Substitutions in a minibinder against HNH endonuclease

The target is an HNH endonuclease, with the sequence: MQTFLPYRSFVYSARVLDRQRLGKQRVETMQIMTALVEGTGWIHHPVTKMWRGYENSLMSYQYAICGEWVRRGYVDNVCLDKTLALFQSLPRNRRQPQDPHWLGKKKVHSSHRRNLLRKDPEWYGQFNWPEAPSTEPDYFYPQPLEI

The starting minibinder is: QNLDNLKRMFVRFVRRLLAGRKSSSEKEEDISFAFEVMFAFISSLGFSKEEIKRFMEAIKEVLKEFLQ

Structure prediction before any mutation:
């Protein structure tokens, strides 16, 4: 369960994902939105917690992921539509645009690059990222914004 | 490049986004959101200015239904 972000850009992050991870990301992003909206399933997962309050931004991420899937010639009949329906079921004040406070932080994006290099060193090795592959899952999960 | 399929995806997205009863200000927010996500995506693809213009014109024609 993850939202892969090797870059702060949602579109360029989607652009570099291998086919298997890109395809699966559509489903996992939908599952994260389900947890945020319905309070079920993956609600306690660290990835779900980092997007809480940023549902508008998560919807934008899903558009970029599903858009890249379609750009590669694949079909998305379900994931974008279901994610949008969940997002729209939220009250208007929860649908306002707000960039996640962690977006663009080197620790976040570097940890995702390390883990992608571990998962598929042949595919991700082509992007000339400076990180060495992680040996274990070591994603950085930012702390929630404090008031 | 699969520009026609991307157009169909965007049109479906907008139709679902604008479905149902909404205030004028809520509709404006939804339209702004749709164009922001679409523009970020399309502008990253390396299409020519002519291709982007044609894509945007086709999208505007479809959106005329929702603005009536």
């Amino acid at each position: 369960m993850q939202t892969f972000l090797p870059y702060r850009s949602f579109v360029y992050s989607a652009r570099v994902l291998d086919r298997q991870r890109l395809g699966k990301q559509r489903v996992e992003t939908m599952q994260i939105m389900t947890a945020l909206v319905e309070g079920t399933g993956w609600i306690h997962h660290p990835v779900t917690k980092m997007w809480r309050g940023y549902e508008n931004s998560l919807m934008s991420y899903q558009y970029a992921i599903c858009g890249e899937w379609v750009r590669r010639g694949y079909v998305d009949n379900v994931c974008l539509d279901k994610t949008l329906a969940l997002f729209q079921s939220l009250p208007r004040n929860r649908r306002q645009p707000q960039d996640p406070h962690w977006l663009g932080k080197k620790k976040v994006h570097s940890s995702h690059r390390r883990n992608l290099l571990r998962k598929d060193p042949e595919w991700y090795g082509q992007f000339n990222w400076p990180e060495a592959p992680s040996t274990e899952p070591d994603y950085f999960y930012p702390q929630p914004l404090e008031i | 490049q699969n520009l026609d399929n991307l157009k169909r995806m965007f049109v479906r997205f907008v139709r679902r986004l604008l479905a149902g009863r909404k205030s004028s200000s809520e509709k404006e927010e939804d339209i702004s959101f749709a164009f922001e996500v679409m523009f970020a995506f399309i502008s990253s693809l390396g299409f020519s200015k002519e291709e982007i213009k044609r894509f945007m014109e086709a999208i505007k024609e479809v959106l005329k239904e929702f603005l009536q």

All structures and changes in binding described here are computational predictions, not experimental observations.

The first variant pairs S44G with L45Y in the binder's second helix, and predicted affinity increases. Where leucine packed only against target R71, the tyrosine also reaches V11 and R15 and hydrogen bonds to E68. Glycine gives up the serine's packing against target V11 and Y12 and its side-chain hydrogen bond to R15, but keeps the backbone one. A large ring with a polar tip plausibly suits this partly charged patch, although the two effects cannot be separated. This variant becomes the parent sequence.

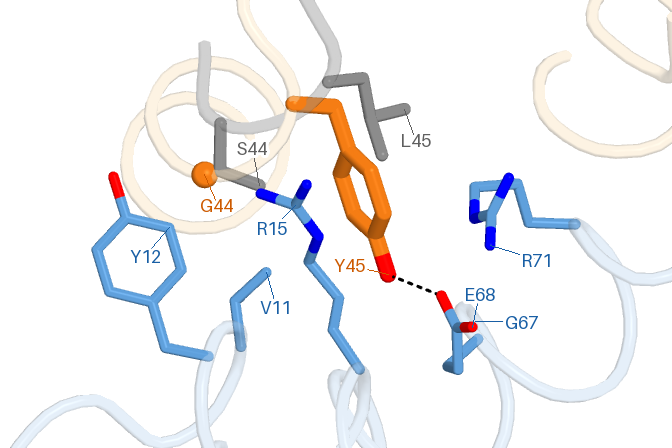
S44G and L45Y, with old side chains gray, new ones orange, and target V11, Y12, R15, E68 and R71 blue. Dashes in these pictures mark polar contacts in a single prediction; the text follows the consensus of the predictions, so the two can differ.

Combining D30V with F33W is predicted to be deleterious, and the parent sequence stays. The tryptophan keeps the packing against target N56 and M59, adds F87 and hydrogen bonds to N56, while the valine forfeits a salt bridge to target R92. The lost charge pair may outweigh the new contacts, or the larger ring may fit less comfortably.

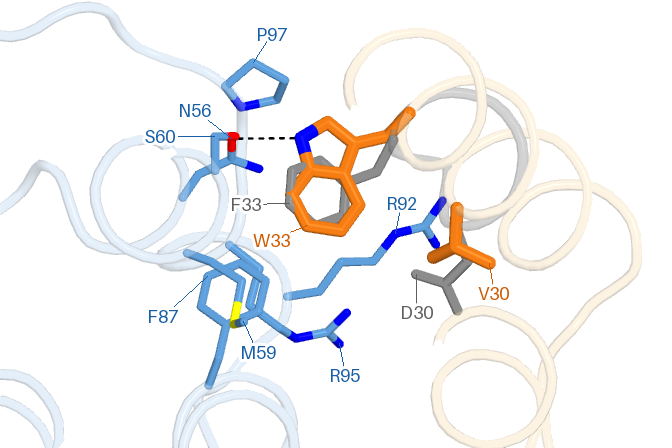
D30V and F33W with target N56, M59, F87 and R92.

With K22Y, in the loop between the binder's first two helices, predicted affinity falls sharply. The lysine sits near target R92, so removing its like charge might seem helpful, yet the tyrosine only grazes target Q88 and R92. The contacts do not explain so large a loss. K22 is retained.

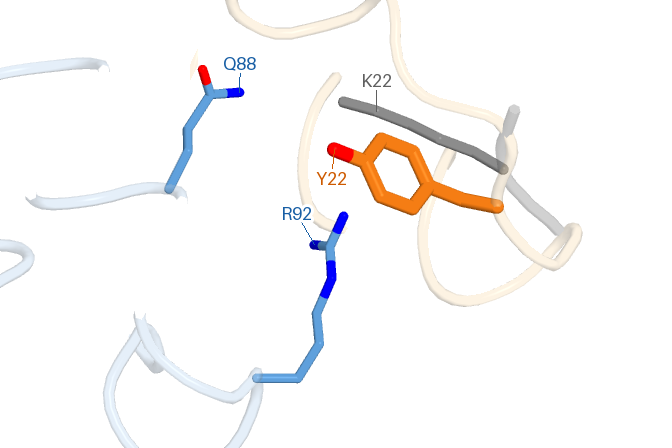
K22Y beside target Q88 and R92.

F41N, in the second helix, is predicted to be neutral and is not carried forward. The phenylalanine lies against target Y63 and G67, and the smaller asparagine still reaches Y63, while packing shifts elsewhere in both helices. An aromatic ring appears dispensable here.

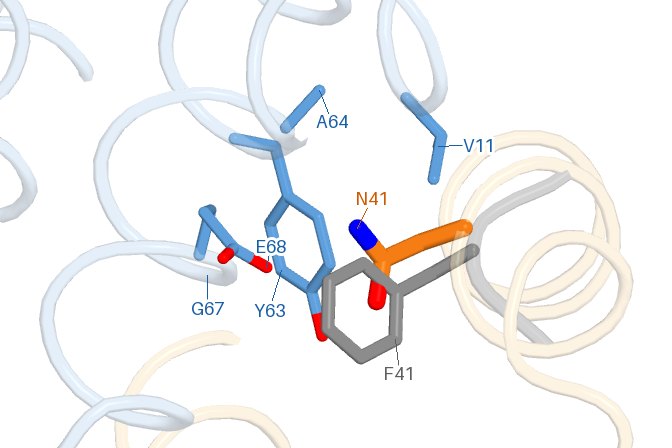
F41N with target V11, Y63, A64, G67 and E68.

E36A leaves predicted affinity about where it was, and the parent sequence is unchanged. This second-helix glutamate only brushes target P97, and alanine makes no lasting contact. Nearby, binder E26 and D30 lose their salt bridges to target R92, but E26 pairs with target R95 instead and binder S25 hydrogen bonds to R92, which may compensate.

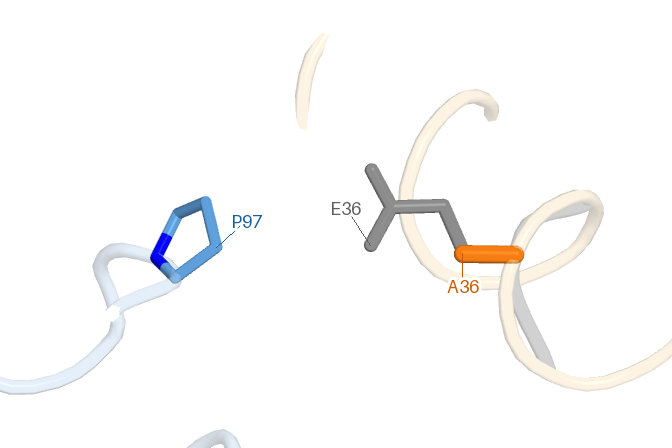
E36A near target P97.

The V37I variant is more likely to bind, by the model. Both residues pack from the second helix against target Y63, and the only other change is that binder F10 loses its contact with that ring. The extra methyl group may fill the space beside Y63 more snugly, though no new partner accounts for the gain. I37 joins G44 and Y45 in the parent sequence.

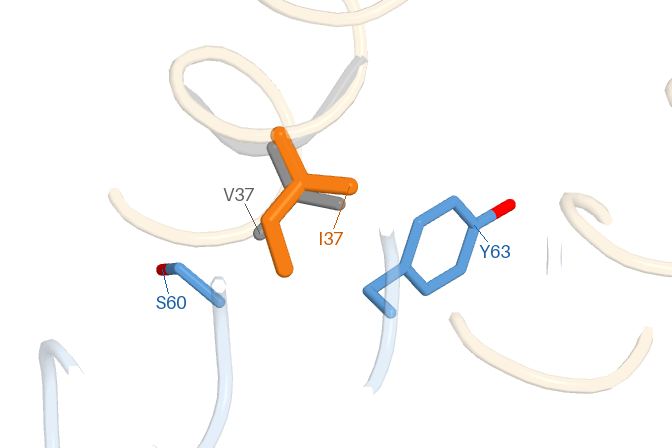
V37I with target S60 and Y63.

Together, M9F and Y45Q are predicted to be strongly damaging, and neither is kept. On the first helix, phenylalanine meets the same target residues as methionine: Y63, C66, G67, V70 and L80. Glutamine hydrogen bonds to target R15 and R71, but lacks the tyrosine's packing and its bond to E68. The cost could come from losing that ring, from putting a rigid side chain where a flexible one fitted, or both.

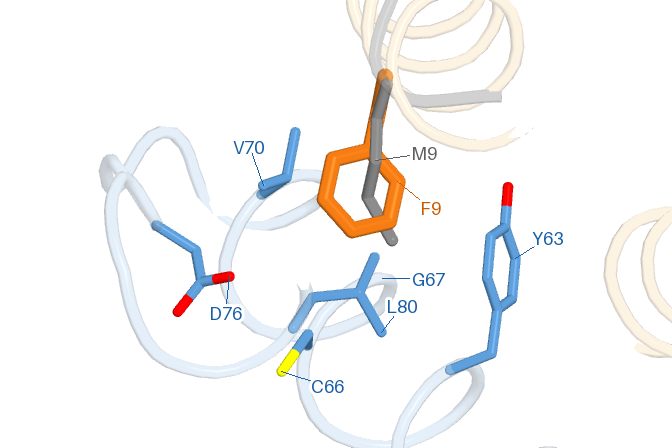
M9F among target Y63, C66, G67, V70 and L80.

E50D, in the binder's third helix, is predicted to be tolerated, with no real gain. Neither residue makes steady contact with the target and the charge is conserved, so the interface presumably feels little difference. The parent sequence keeps E50.

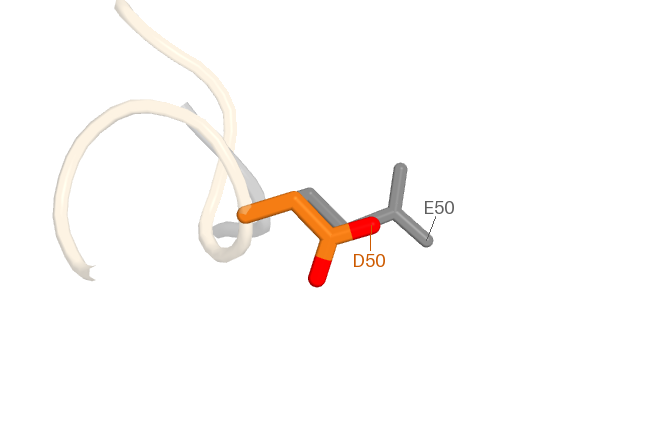
E50D, with no target residue close enough to draw.

When N5G is combined with L63V, predicted affinity decreases, and both are set aside. Binder position 5 only skims target V70 either way, position 63 has no steady target contact, and binder N2 moves its hydrogen bond from the backbone of target R71 to that of V70. This explains little. Glycine may loosen the first helix, or valine may support the third less well than leucine.

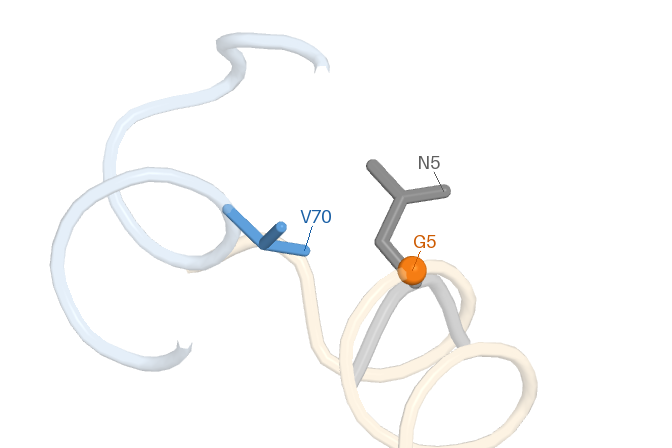
N5G near target V70.

F13Y, in the first helix, is predicted to be highly deleterious. Both rings pack against target Y63, L80 and L84, so the contacts themselves show no cause. The added hydroxyl may be crowded in this hydrophobic site, or buried without a hydrogen-bonding partner. Phenylalanine stays.

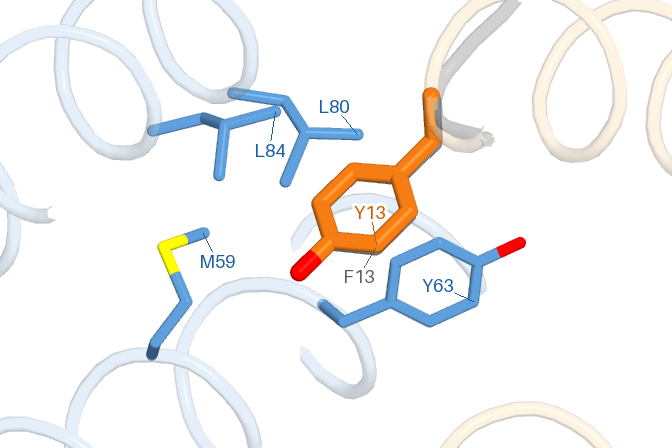
F13Y among target M59, Y63, L80 and L84.

A variant carrying R12Q and E26L is less likely to bind, by the model, and is dropped. Glutamine loses the arginine's salt bridge to target D81. Leucine still lies against target R92 but cannot pair with its charge, and binder D30 loses its bridge to R92 as well. Weaker charge complementarity is the likely cause, though neither substitution is tested alone.

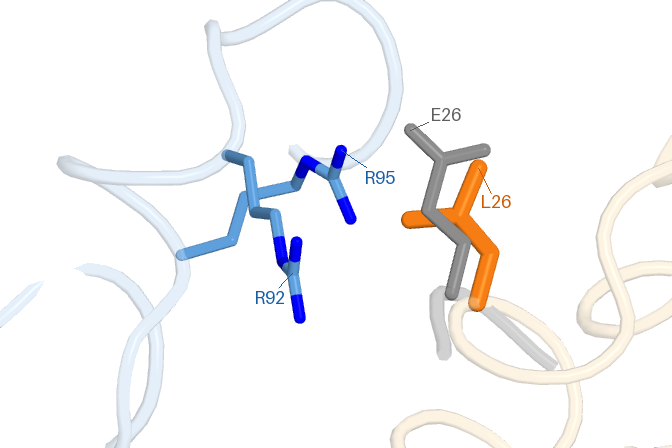
E26L with target R92 and R95.

Predicted affinity falls steeply with R16E and F33D, and the model can no longer place the binder reliably. In the parent sequence, which is retained, R16 forms a salt bridge with target D81 and F33 rests on target N56 and M59. Glutamate would face a like charge, and aspartate would put a carboxylate where a nonpolar ring sat. Either could be enough.

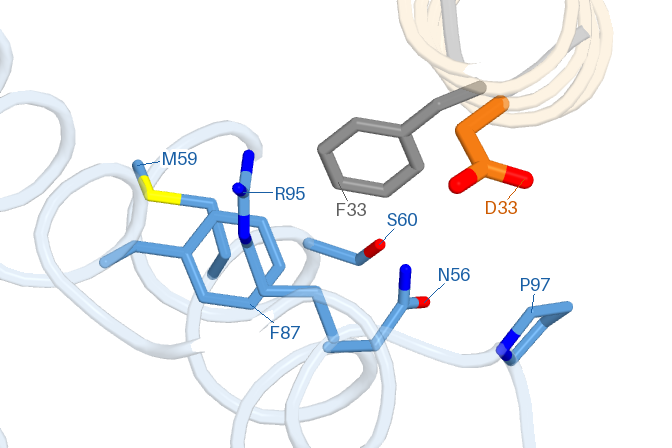
F33D, laid onto the parent's pose, with target N56, M59, S60 and F87.

L6S with M9R is predicted to be severely damaging, again leaving the binder's position uncertain. The original first-helix residues together cover target G67 and V70, with L6 extending to target R71 and M9 to target Y63, C66 and L80. A small polar residue and a long charged one probably cannot replace that hydrophobic cover. Neither is adopted.

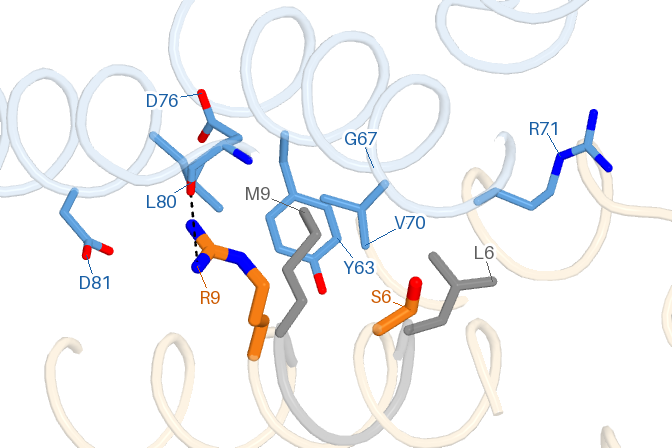
L6S and M9R with target Y63, G67, V70, R71 and L80.

For F13I with D30E, predicted affinity decreases greatly, and no dependable binding mode emerges. Glutamate preserves the charge that paired with target R92, whereas isoleucine removes the flat ring that lay against target Y63, L80 and L84. Given the result for F13Y, position 13 is the likelier cause, but this pair does not isolate it. The parent sequence stands.

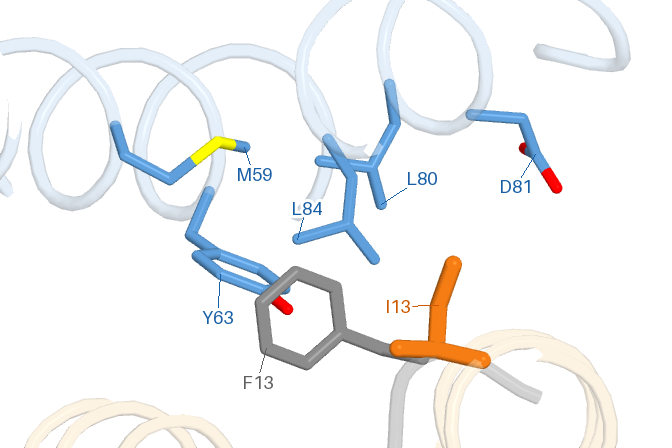
F13I with target M59, Y63, L80 and L84.

R12K is neutral in the prediction and is not taken up. Lysine preserves the salt bridge from the first helix to target D81, suggesting that a positive charge on a long side chain is sufficient here.

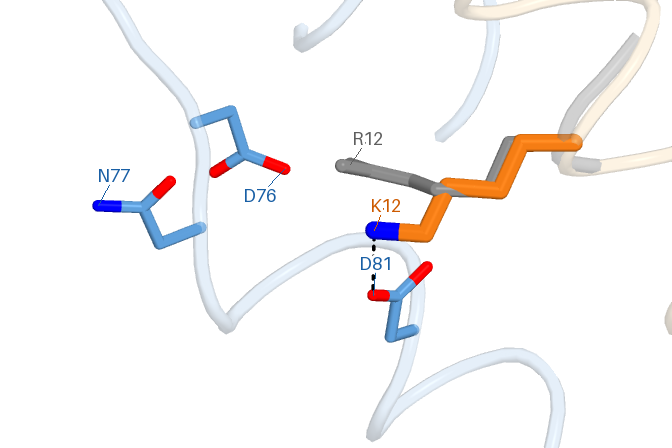
R12K with target D76, N77 and D81.

Pairing F13I with N5D makes the design far less likely to bind, by the model, and both are discarded. Aspartate, like asparagine, hardly reaches target V70. Isoleucine still meets target Y63, L80 and L84, but binder M9 loses its packing against target Y63 and C66, and binder E26 its bridge to target R92. A large loss in both F13I variants points toward a need for phenylalanine's shape.

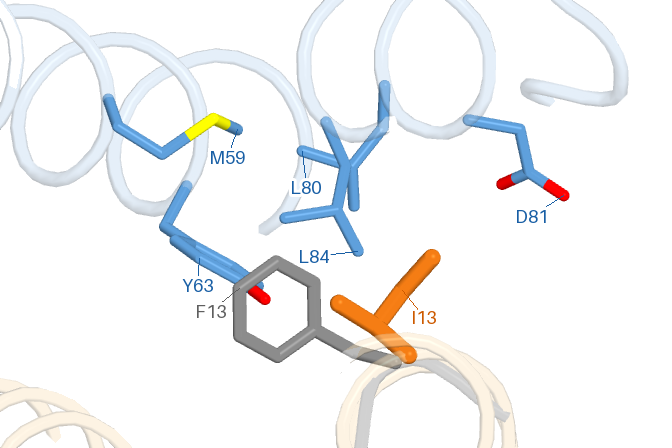
F13I among target M59, Y63, L80, D81 and L84.

G44M with Y45Q is predicted to be deleterious, so the parent sequence is kept. Methionine packs against target V11 and Y12 and retains the backbone hydrogen bond to R15. Glutamine, however, makes only glancing contact with target V11, R15 and R71, and the bond to E68 is gone. Both variants containing Y45Q lose ground, consistent with a useful role for the tyrosine.

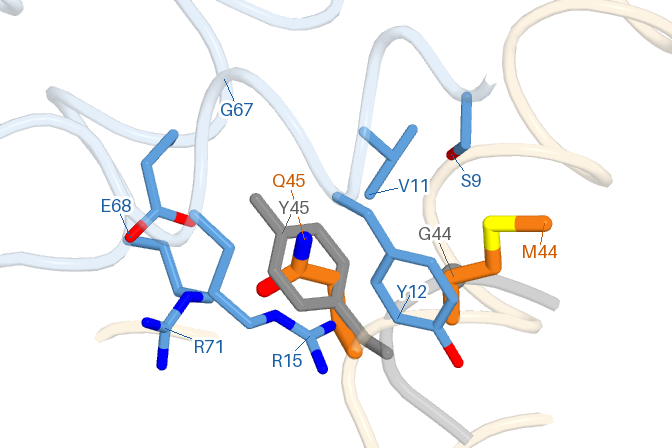
G44M and Y45Q with target V11, Y12, R15, E68 and R71.

With F33Y and S43R, predicted affinity is essentially unchanged, and neither is carried forward. Tyrosine keeps the packing against target N56 and M59 and adds hydrogen bonds to the backbone of N56 and to S60. Binder position 43 stays at the fringe of target Y12. The new bonds may simply repay the cost of taking the hydroxyl out of water.

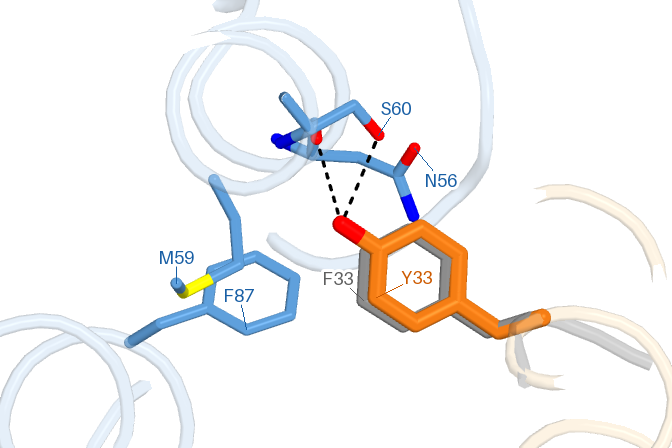
F33Y with target N56, M59, S60 and F87.

The best design carries V37I, S44G and L45Y, and its predicted affinity is far higher than that of the starting binder. Its sequence is: QNLDNLKRMFVRFVRRLLAGRKSSSEKEEDISFAFEIMFAFISGYGFSKEEIKRFMEAIKEVLKEFLQ

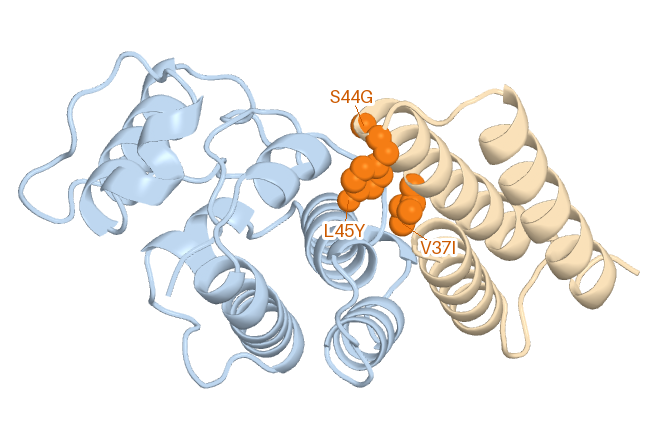
The final complex, with the target pale blue, the binder pale orange, and V37I, S44G and L45Y as orange spheres.

The predictions favor a binder that covers the target surface around Y63, G67, V70, L80 and L84 with closely fitting hydrophobic side chains. On the binder, that means leucine at 6, methionine at 9, isoleucine in preference to valine at 37, and above all phenylalanine at 13, where even an added hydroxyl is costly. At one end of this patch, the model favors tyrosine at 45, introduced along with glycine at 44, lying against target V11, R15 and R71 and hydrogen bonding to E68. At the other, phenylalanine or tyrosine at 33 suits target N56 and M59.

Around the rim, the predictions favor complementary charges: arginine or lysine at binder position 12 and arginine at 16 facing target D81, and acidic residues at 26, 29 and 30 near target R92, although the individual bridges there can rearrange. Binder K22 is best left in place, for reasons the contacts do not reveal, while positions 36, 41, 43 and 50 accept the substitutions tried. The changes to avoid, judging largely from paired substitutions, are polar or charged residues at 6 and 9, acidic residues at 16 and 33, removal of the rim's charges, and loss of the rings at 13 and 45.